The binder covers a surface of a Streptomyces peptidase inhibitor that is built mostly from loops, with a short helix and part of a strand alongside. It offers small nonpolar side chains, threonines, an exposed backbone and several positive charges.

Target sequence: MRFTRIAVVASTLALAGGGMVATAGSAQAAKSDCPKTYLCSWAVPSFVGTPGKVAGNNSNLRQYTKFANSRSMYNNGTSCSVRVWSGTYQTGSSVVFKIGYQLSETKNSVLKNGAGSNRWC

Starting binder, a helical miniprotein of 73 residues: QLSDEDTKKLKKKYRALFKKKGKSTDWVDKFMKMYEKILARVRDAKAKGKNADKAEEELKEILKDFAAYLKAN

Predicted complex (target, then binder):
């Protein structure tokens, strides 16, 4: 149980040891970590764990690991949609996330290789 | 404190877990590439005598997120 020396492996061993992590609770808690008015992105599908999060318009989301490697994304904006481009500086393909829209898996979208920029409204 | 051998063992472990659950291992490979990039940043910071704490925390966080995903799925 005690290894892989990055201690983080103890977290992976929780799969076998009767972890206390509830499946539904984990996914729900992760979305609740996305503050209102923010666009949030996870490096795993289904909003599990700690999101990367951004406010406002961003020309280079690829500087953030969880946007460059996005596997799920959530618009917790309160006022308008957010457009997200695959490339930086509003280049490449894009998709619009309406208020409250939840993309649980990016692999079949224009964001399959991550997100590069965003603009609200 | 990760060697190349430790990284190979971790990848094999996750691939085996996904296969046991009947899931594709392609995502394990993509996840491990992201992991390796962050690890390279840790090694680079240490080689330059710089603080690696931020990159080390990022590494711990993505592994925690991955482990949580595996538990839920």
């Amino acid at each position: 149980m005690r290894f892989t020396r990055i201690a983080v492996v103890a977290s992976t061993l929780a799969l076998a040891g009767g972890g206390m992590v509830a499946t539904a609770g984990s996914a729900q808690a992760a979305k609740s970590d996305c503050p209102k008015t923010y666009l949030c992105s996870w490096a795993v599908p289904s909003f599990v764990g700690t999101p990367g999060k951004v406010a406002g318009n961003n020309s280079n989301l690829r500087q953030y690991t969880k946007f460059a490697n996005s596997r799920s994304m959530y618009n917790n904006g309160t006022s308008c949609s957010v457009r997200v481009w695959s490339g930086t500086y509003q280049t490449g393909s894009s998709v619009v996330f309406k208020i409250g829209y939840q993309l649980s898996e990016t692999k079949n979208s224009v964001l399959k290789n991550g997100a590069g920029s965003n603009r609200w409204c | 404190q990760l060697s190349d051998e430790d990284t190979k063992k971790l990848k094999k472990k996750y691939r085996a877990l996904f296969k046991k659950k009947g899931k594709s291992t392609d995502w394990v490979d993509k996840f491990m590439k992201m992991y390796e990039k962050i690890l390279a940043r840790v090694r680079d910071a240490k080689a330059k005598g710089k603080n690696a704490d931020k990159a080390e925390e990022e590494l711990k966080e993505i592994l925690k997120d991955f482990a949580a995903y595996l538990k839920a799925n």

The binder's second and third helices lie across the target's nonpolar Ala43, Val44, Pro45 and Val48, and reach its Gly49, Thr50, Thr65, Lys66, Asn69 and Arg71. All structures and outcomes here are computed predictions, and none has been confirmed by experiment. Each round alters the baseline, the best binder so far.

## Round 1: D26E, W27A, L70V

The binder's Trp27 rests against the target's Val44, Pro45 and Arg71, while its Asp26 and Leu70 make no lasting contact. The three substitutions are predicted to be advantageous and form the new baseline.

Ala27 only grazes the target's Arg71, which now forms a salt bridge with Glu26; Val70 stays clear. As the binder shifts, its Lys30 hydrogen-bonds to the backbone of the target's Lys112, and its Phe66 meets the target's Val44. Removing the bulky ring may let the longer acid reach the arginine, though no substitution can be credited alone.

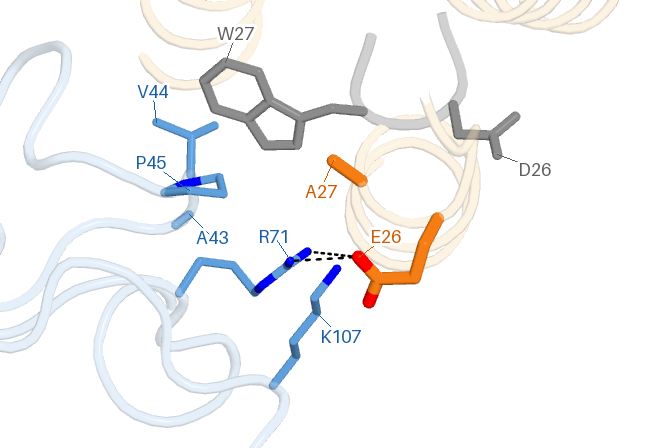
W27A and D26E near the target's Val44, Pro45 and Arg71, with old side chains gray, new ones orange and target residues blue. Here and below, any dashes link polar atoms that lie close in one sampled model; only those that persist from model to model count as bonds in the text.

## Round 2: E26L, E58Q, K64R

In the baseline, Glu26 pairs with the target's Arg71, Glu58 touches and hydrogen-bonds to the target's Thr65, and Lys64 brushes the target's Val8. Predicted affinity falls sharply.

Gln58 preserves the threonine contacts, but Leu26 merely skims the target's Lys107, and Arg64 finds no partner. The binder moves, and its Phe66 leaves the target's Val44. The lost salt bridge is a plausible cause.

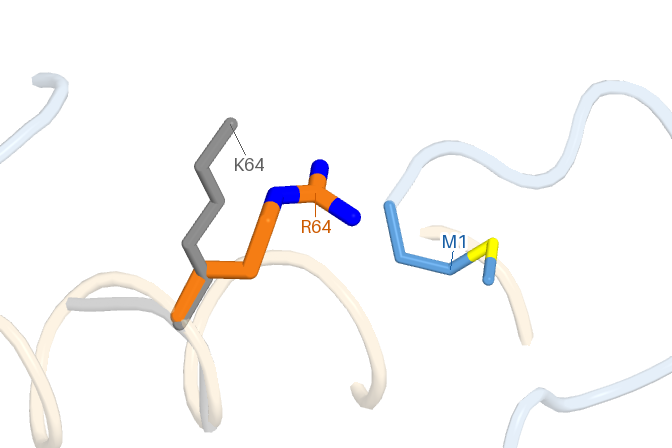
K64R and the target's Met1, with the old binder laid onto the new pose.

## Round 3: S3E, K30E, E58F

The binder's Ser3 has no steady partner, Lys30 bonds to the backbone of the target's Lys112, and Glu58 bonds to the target's Thr65. The variant is predicted to bind much worse.

Glu3 remains free, Glu30 hardly reaches the target's Arg71, and Phe58 lies against the target's Thr65 and Lys66. Both hydrogen bonds disappear, and the binder's Glu26 trades the target's Arg71 for Lys107. Nonpolar contact apparently fails to repay the polar losses.

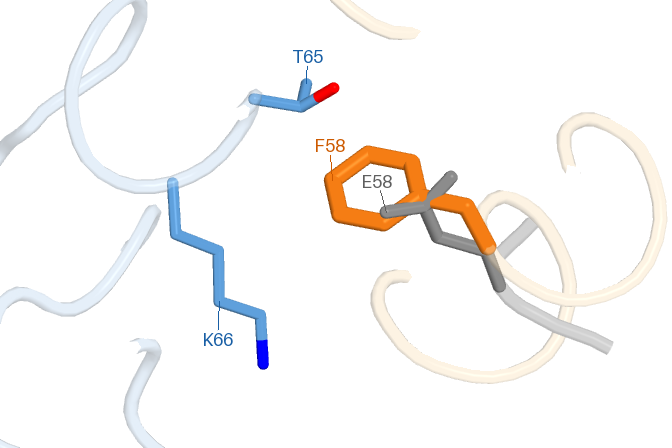
E58F beside the target's Thr65 and Lys66.

## Round 4: E61W

The binder's Glu61 leans on the target's Thr50 and forms a salt bridge with its Lys66. Tryptophan here is predicted to be severely damaging.

No reliable binding arrangement emerges. A large neutral ring cannot balance the lysine's charge, which probably accounts for the loss.

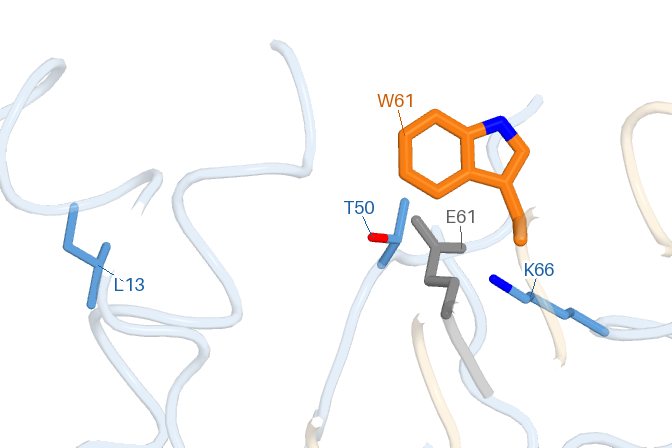
E61W near the target's Thr50 and Lys66.

## Round 5: K64M, D65E

The binder's Lys64 just reaches the target's Val8. Its Asp65 touches the target's Gly49, hydrogen-bonds to the backbone of Thr50 and pairs with Lys66. This design comes out far behind in the prediction.

Its placement is uncertain. Glutamate keeps the charge, but its extra carbon may spoil a geometry that serves backbone and lysine together; the methionine could also contribute.

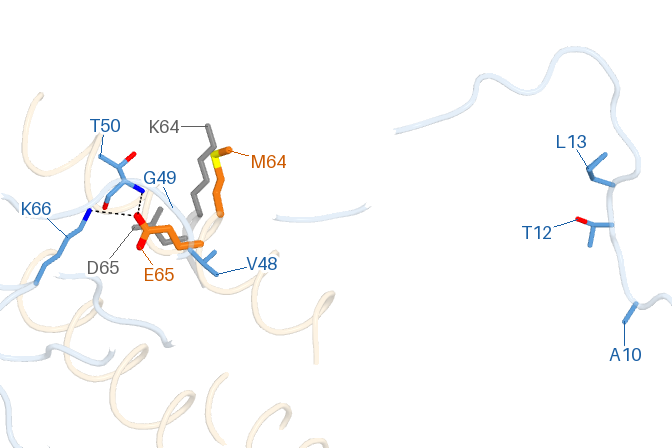
D65E and K64M with the target's Gly49, Thr50 and Lys66.

## Round 6: A68V

The binder's Ala68 is in marginal contact with the target's Val48. With valine, predicted affinity is lower.

Val68 does pack against that residue, but the binder shifts. Its Asp65 loses the target's Lys66, its Met34 leaves the target's Thr65, and its Glu26 switches from the target's Arg71 to Lys107. The added bulk seems to buy one contact at the expense of better ones.

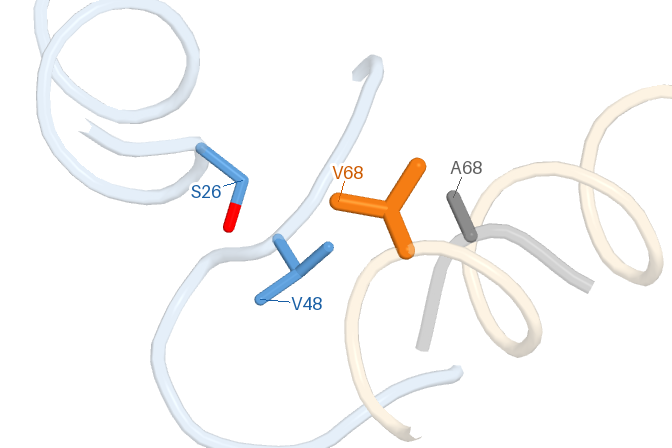
A68V beside the target's Val48.

## Round 7: K30R, R41I, E58K

The binder's Lys30 bonds to the backbone of the target's Lys112. Its Arg41 grazes the target's Thr65, to which Glu58 hydrogen-bonds. Predicted affinity drops steeply.

The complex cannot be modelled with confidence. Lys58 would put a positive charge near the target's Lys66, one possible cause among three changes.

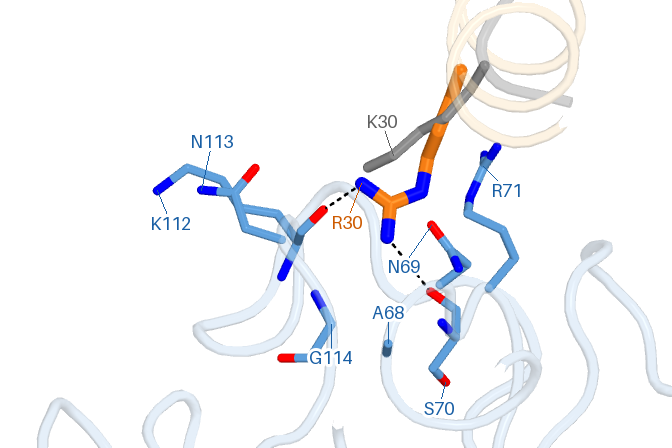
K30R near the target's Asn69, Arg71 and Lys112.

## Round 8: I38Y, E61A

The binder's Ile38 lightly touches the target's Thr65, and Glu61 engages the target's Thr50 and Lys66. The pair is predicted to be highly damaging.

No convincing pose remains. Alanine removes the charge without adding bulk, which again suggests that the salt bridge matters, although Tyr38 may share the blame.

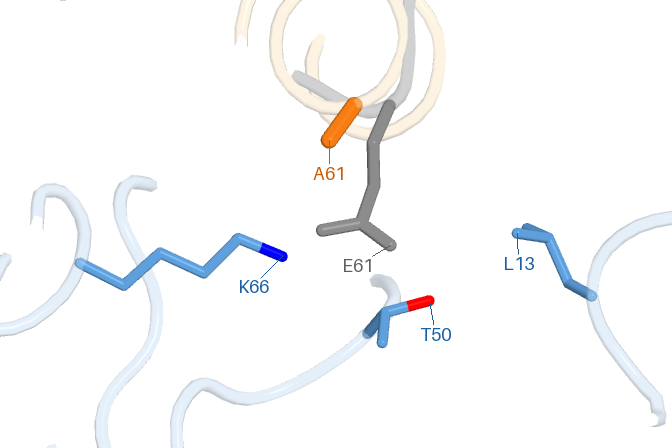
E61A near the target's Thr50 and Lys66, with the variant laid onto the earlier pose.

## Round 9: E26T, I38L, Y69Q

In the binder, Glu26 pairs with the target's Arg71, Ile38 brushes the target's Thr65, and Tyr69 covers the target's Val44, Pro45 and Val48. The result is predicted to bind far worse.

The binder has no well-defined position. Giving up a salt bridge and an aromatic cover for the nonpolar loop is likely too costly.

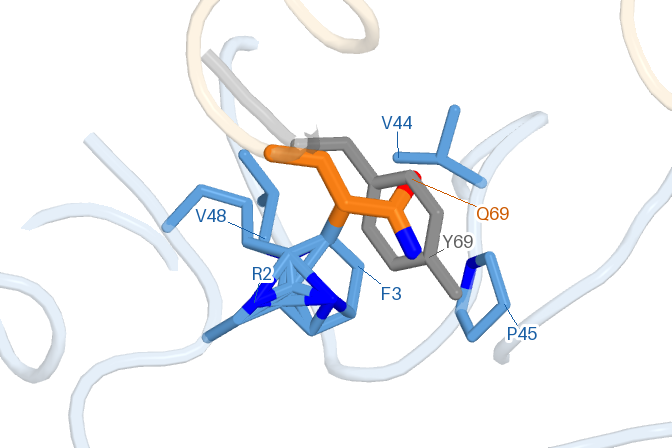
Y69Q beside the target's Val44, Pro45 and Val48.

## Round 10: K20A

Lys20, on the binder's first helix, has no regular contact with the target. Alanine is predicted to be tolerated, with essentially no change, and the baseline is retained.

The pose shifts, but Ala20 also stays out of contact, as expected of a position outside the interface.

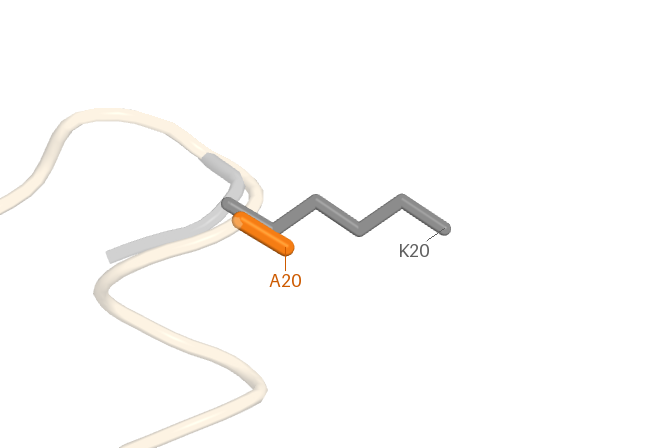
K20A, with the old binder laid onto the new pose and no target residue close enough to draw.

## Round 11: K30S, E61D

The binder's Lys30 bonds to the backbone of the target's Lys112, while Glu61 meets the target's Thr50 and Lys66. Predicted affinity rises, and both substitutions are carried forward.

Ser30 hydrogen-bonds to the target's Arg71. Asp61 keeps the salt bridge to the target's Lys66 but lets go of Thr50, and the binder's Met34 slips off the target's Thr65. Shorter side chains may hold these polar contacts with less loss of flexibility, and serine removes a positive charge near the arginine. Their separate effects are unknown.

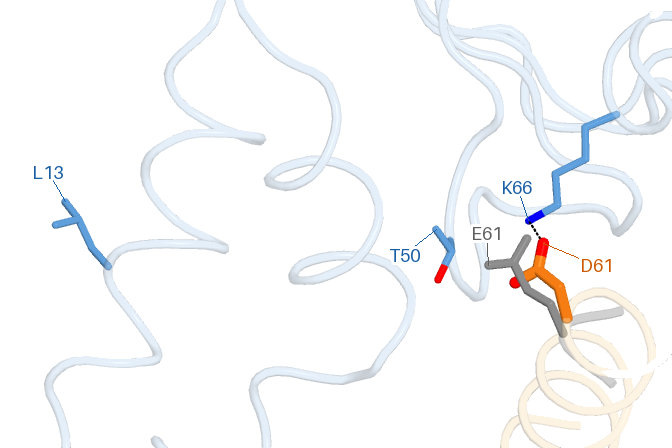
E61D with the target's Thr50 and Lys66.

## Round 12: F66L

The binder's Phe66 sits against the target's Val44. Leucine comes out ahead in the prediction and joins the baseline.

Leu66 itself makes no lasting target contact. Instead, the binder's Phe31 takes over the target's Val44, and its Ala27 settles on the target's Pro45. The smaller side chain probably makes room for the second helix to meet this loop.

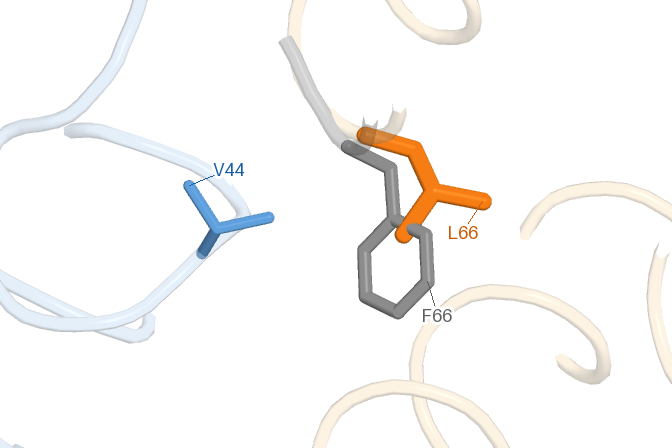
F66L beside the target's Val44.

## Round 13: F31Y

The binder's Phe31 now contacts the target's Val44. Predicted affinity is much lower with tyrosine.

The prediction yields no trustworthy complex. The added hydroxyl may crowd this nonpolar spot or be buried without a partner.

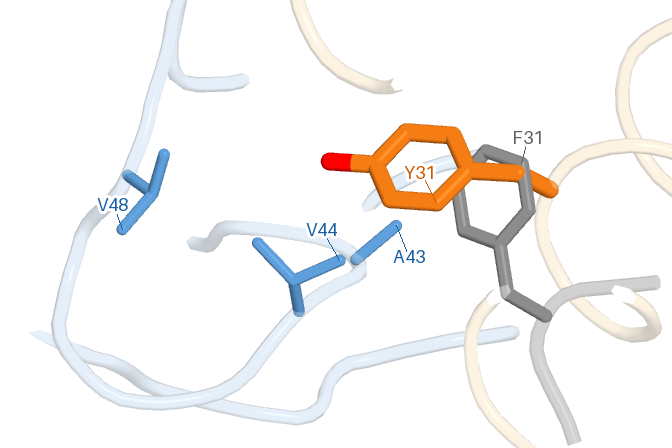
F31Y near the target's Ala43, Val44 and Val48.

## Round 14: E58D, Y69M, A72R

The binder's Glu58 bonds to the target's Thr65, Tyr69 spans the target's Val44, Pro45 and Val48, and Ala72 is free. The combination falls far behind in the prediction.

Its binding mode is unresolved. Aspartate may be too short to reach the threonine, and methionine may be a poor replacement for a flat ring.

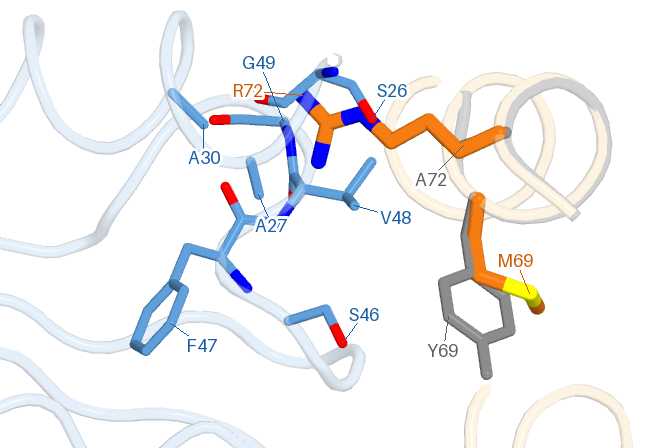
Y69M and A72R near the target's Phe47, Val48 and Gly49, with the variant laid onto the earlier pose.

## Round 15: D61T, Y69F

The binder's Asp61 pairs with the target's Lys66, and Tyr69 lies on the target's nonpolar loop. Together, the substitutions are predicted to be very damaging.

No dependable pose is found. A charge and a hydroxyl are removed at once, and either loss could be responsible.

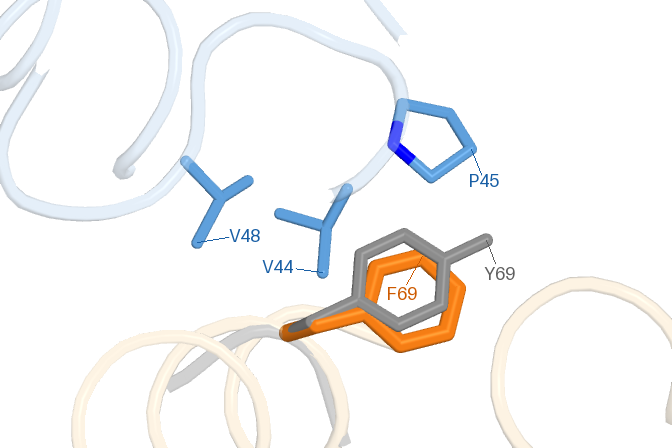
Y69F by the target's Val44, Pro45 and Val48, with the variant laid onto the earlier pose.

## Round 16: D61N

The binder's Asp61 has one partner, the target's Lys66. With asparagine, the binder is predicted to bind much worse.

The pose changes and Asn61 holds no steady contact. Because the amide is nearly the size of the acid, charge is the likely requirement: every neutral replacement here has accompanied a large predicted loss.

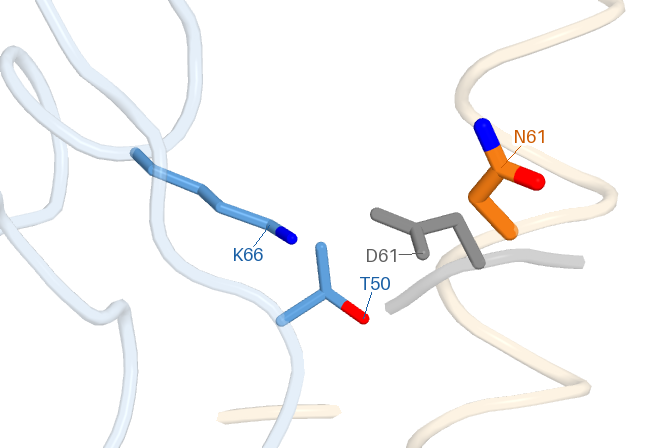
D61N near the target's Thr50 and Lys66.

## Round 17: Y69F

The binder's Tyr69, which rests on the target's Val44, Pro45 and Val48, is now changed alone. Predicted affinity falls dramatically.

The binder can no longer be placed with confidence. The hydroxyl therefore appears important, although the tyrosine's contacts show no hydrogen bond to the target and do not explain why.

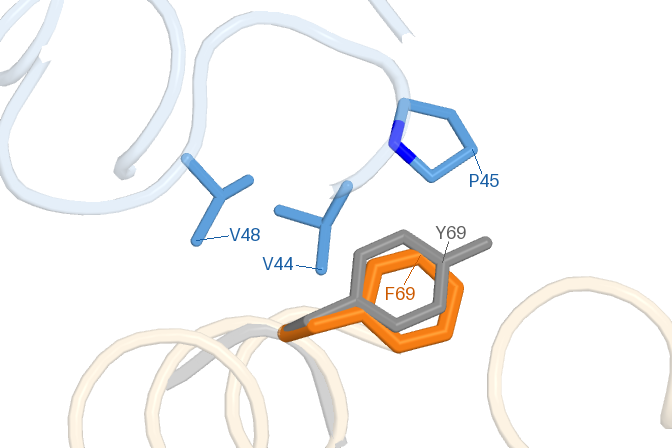
Y69F with the target's Val44, Pro45 and Val48, the variant laid onto the earlier pose.

## Round 18: E58N, A68M

The binder's Glu58 hydrogen-bonds to the target's Thr65, and Ala68 skims the target's Val48. Predicted affinity is far lower.

The docking is again uncertain. Asparagine may fall short of the threonine, while methionine adds bulk where valine was already unfavorable.

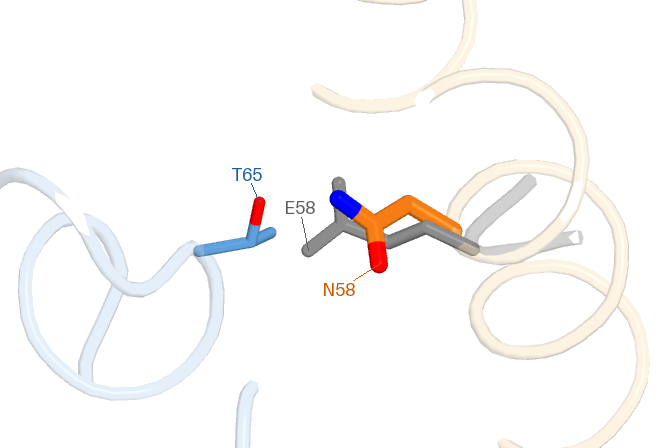
E58N beside the target's Thr65, with the variant laid onto the earlier pose.

## What the target asks of a binder

The best design is the baseline from round 12, carrying D26E, W27A, K30S, E61D, F66L and L70V. It has a confidently modelled interface and is predicted to bind far better than the starting binder.

Final sequence: QLSDEDTKKLKKKYRALFKKKGKSTEAVDSFMKMYEKILARVRDAKAKGKNADKAEEELKDILKDLAAYVKAN

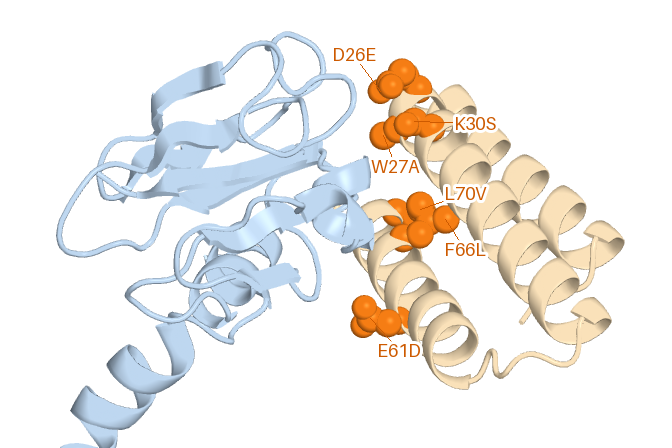
The final complex, with the target pale blue, the binder pale orange and side chains that differ from the start as orange spheres.

The predictions favor a nonpolar center flanked by acids. The binder's Ala27, Phe31, Met34 and Tyr69 cover the target's Ala43, Val44, Pro45 and Val48, apparently helped by leucine in place of phenylalanine at binder position 66. The binder's Asp61 and Asp65 share the target's Lys66, with Asp65 also bonding to the backbone of the target's Thr50. The binder's Glu26 pairs with the target's Arg71, despite the like charge of the target's nearby Glu105, and its Glu58 hydrogen-bonds to the target's Thr65.

Single substitutions argue against neutralizing binder position 61, enlarging Ala68, adding a hydroxyl to Phe31 or removing one from Tyr69. The case for keeping Glu26, Glu58 and Asp65 is less direct, since they were replaced only alongside other residues. Overall, the predictions favor acids facing the target's Lys66 and Arg71, and a close fit over its nonpolar loop without extra bulk.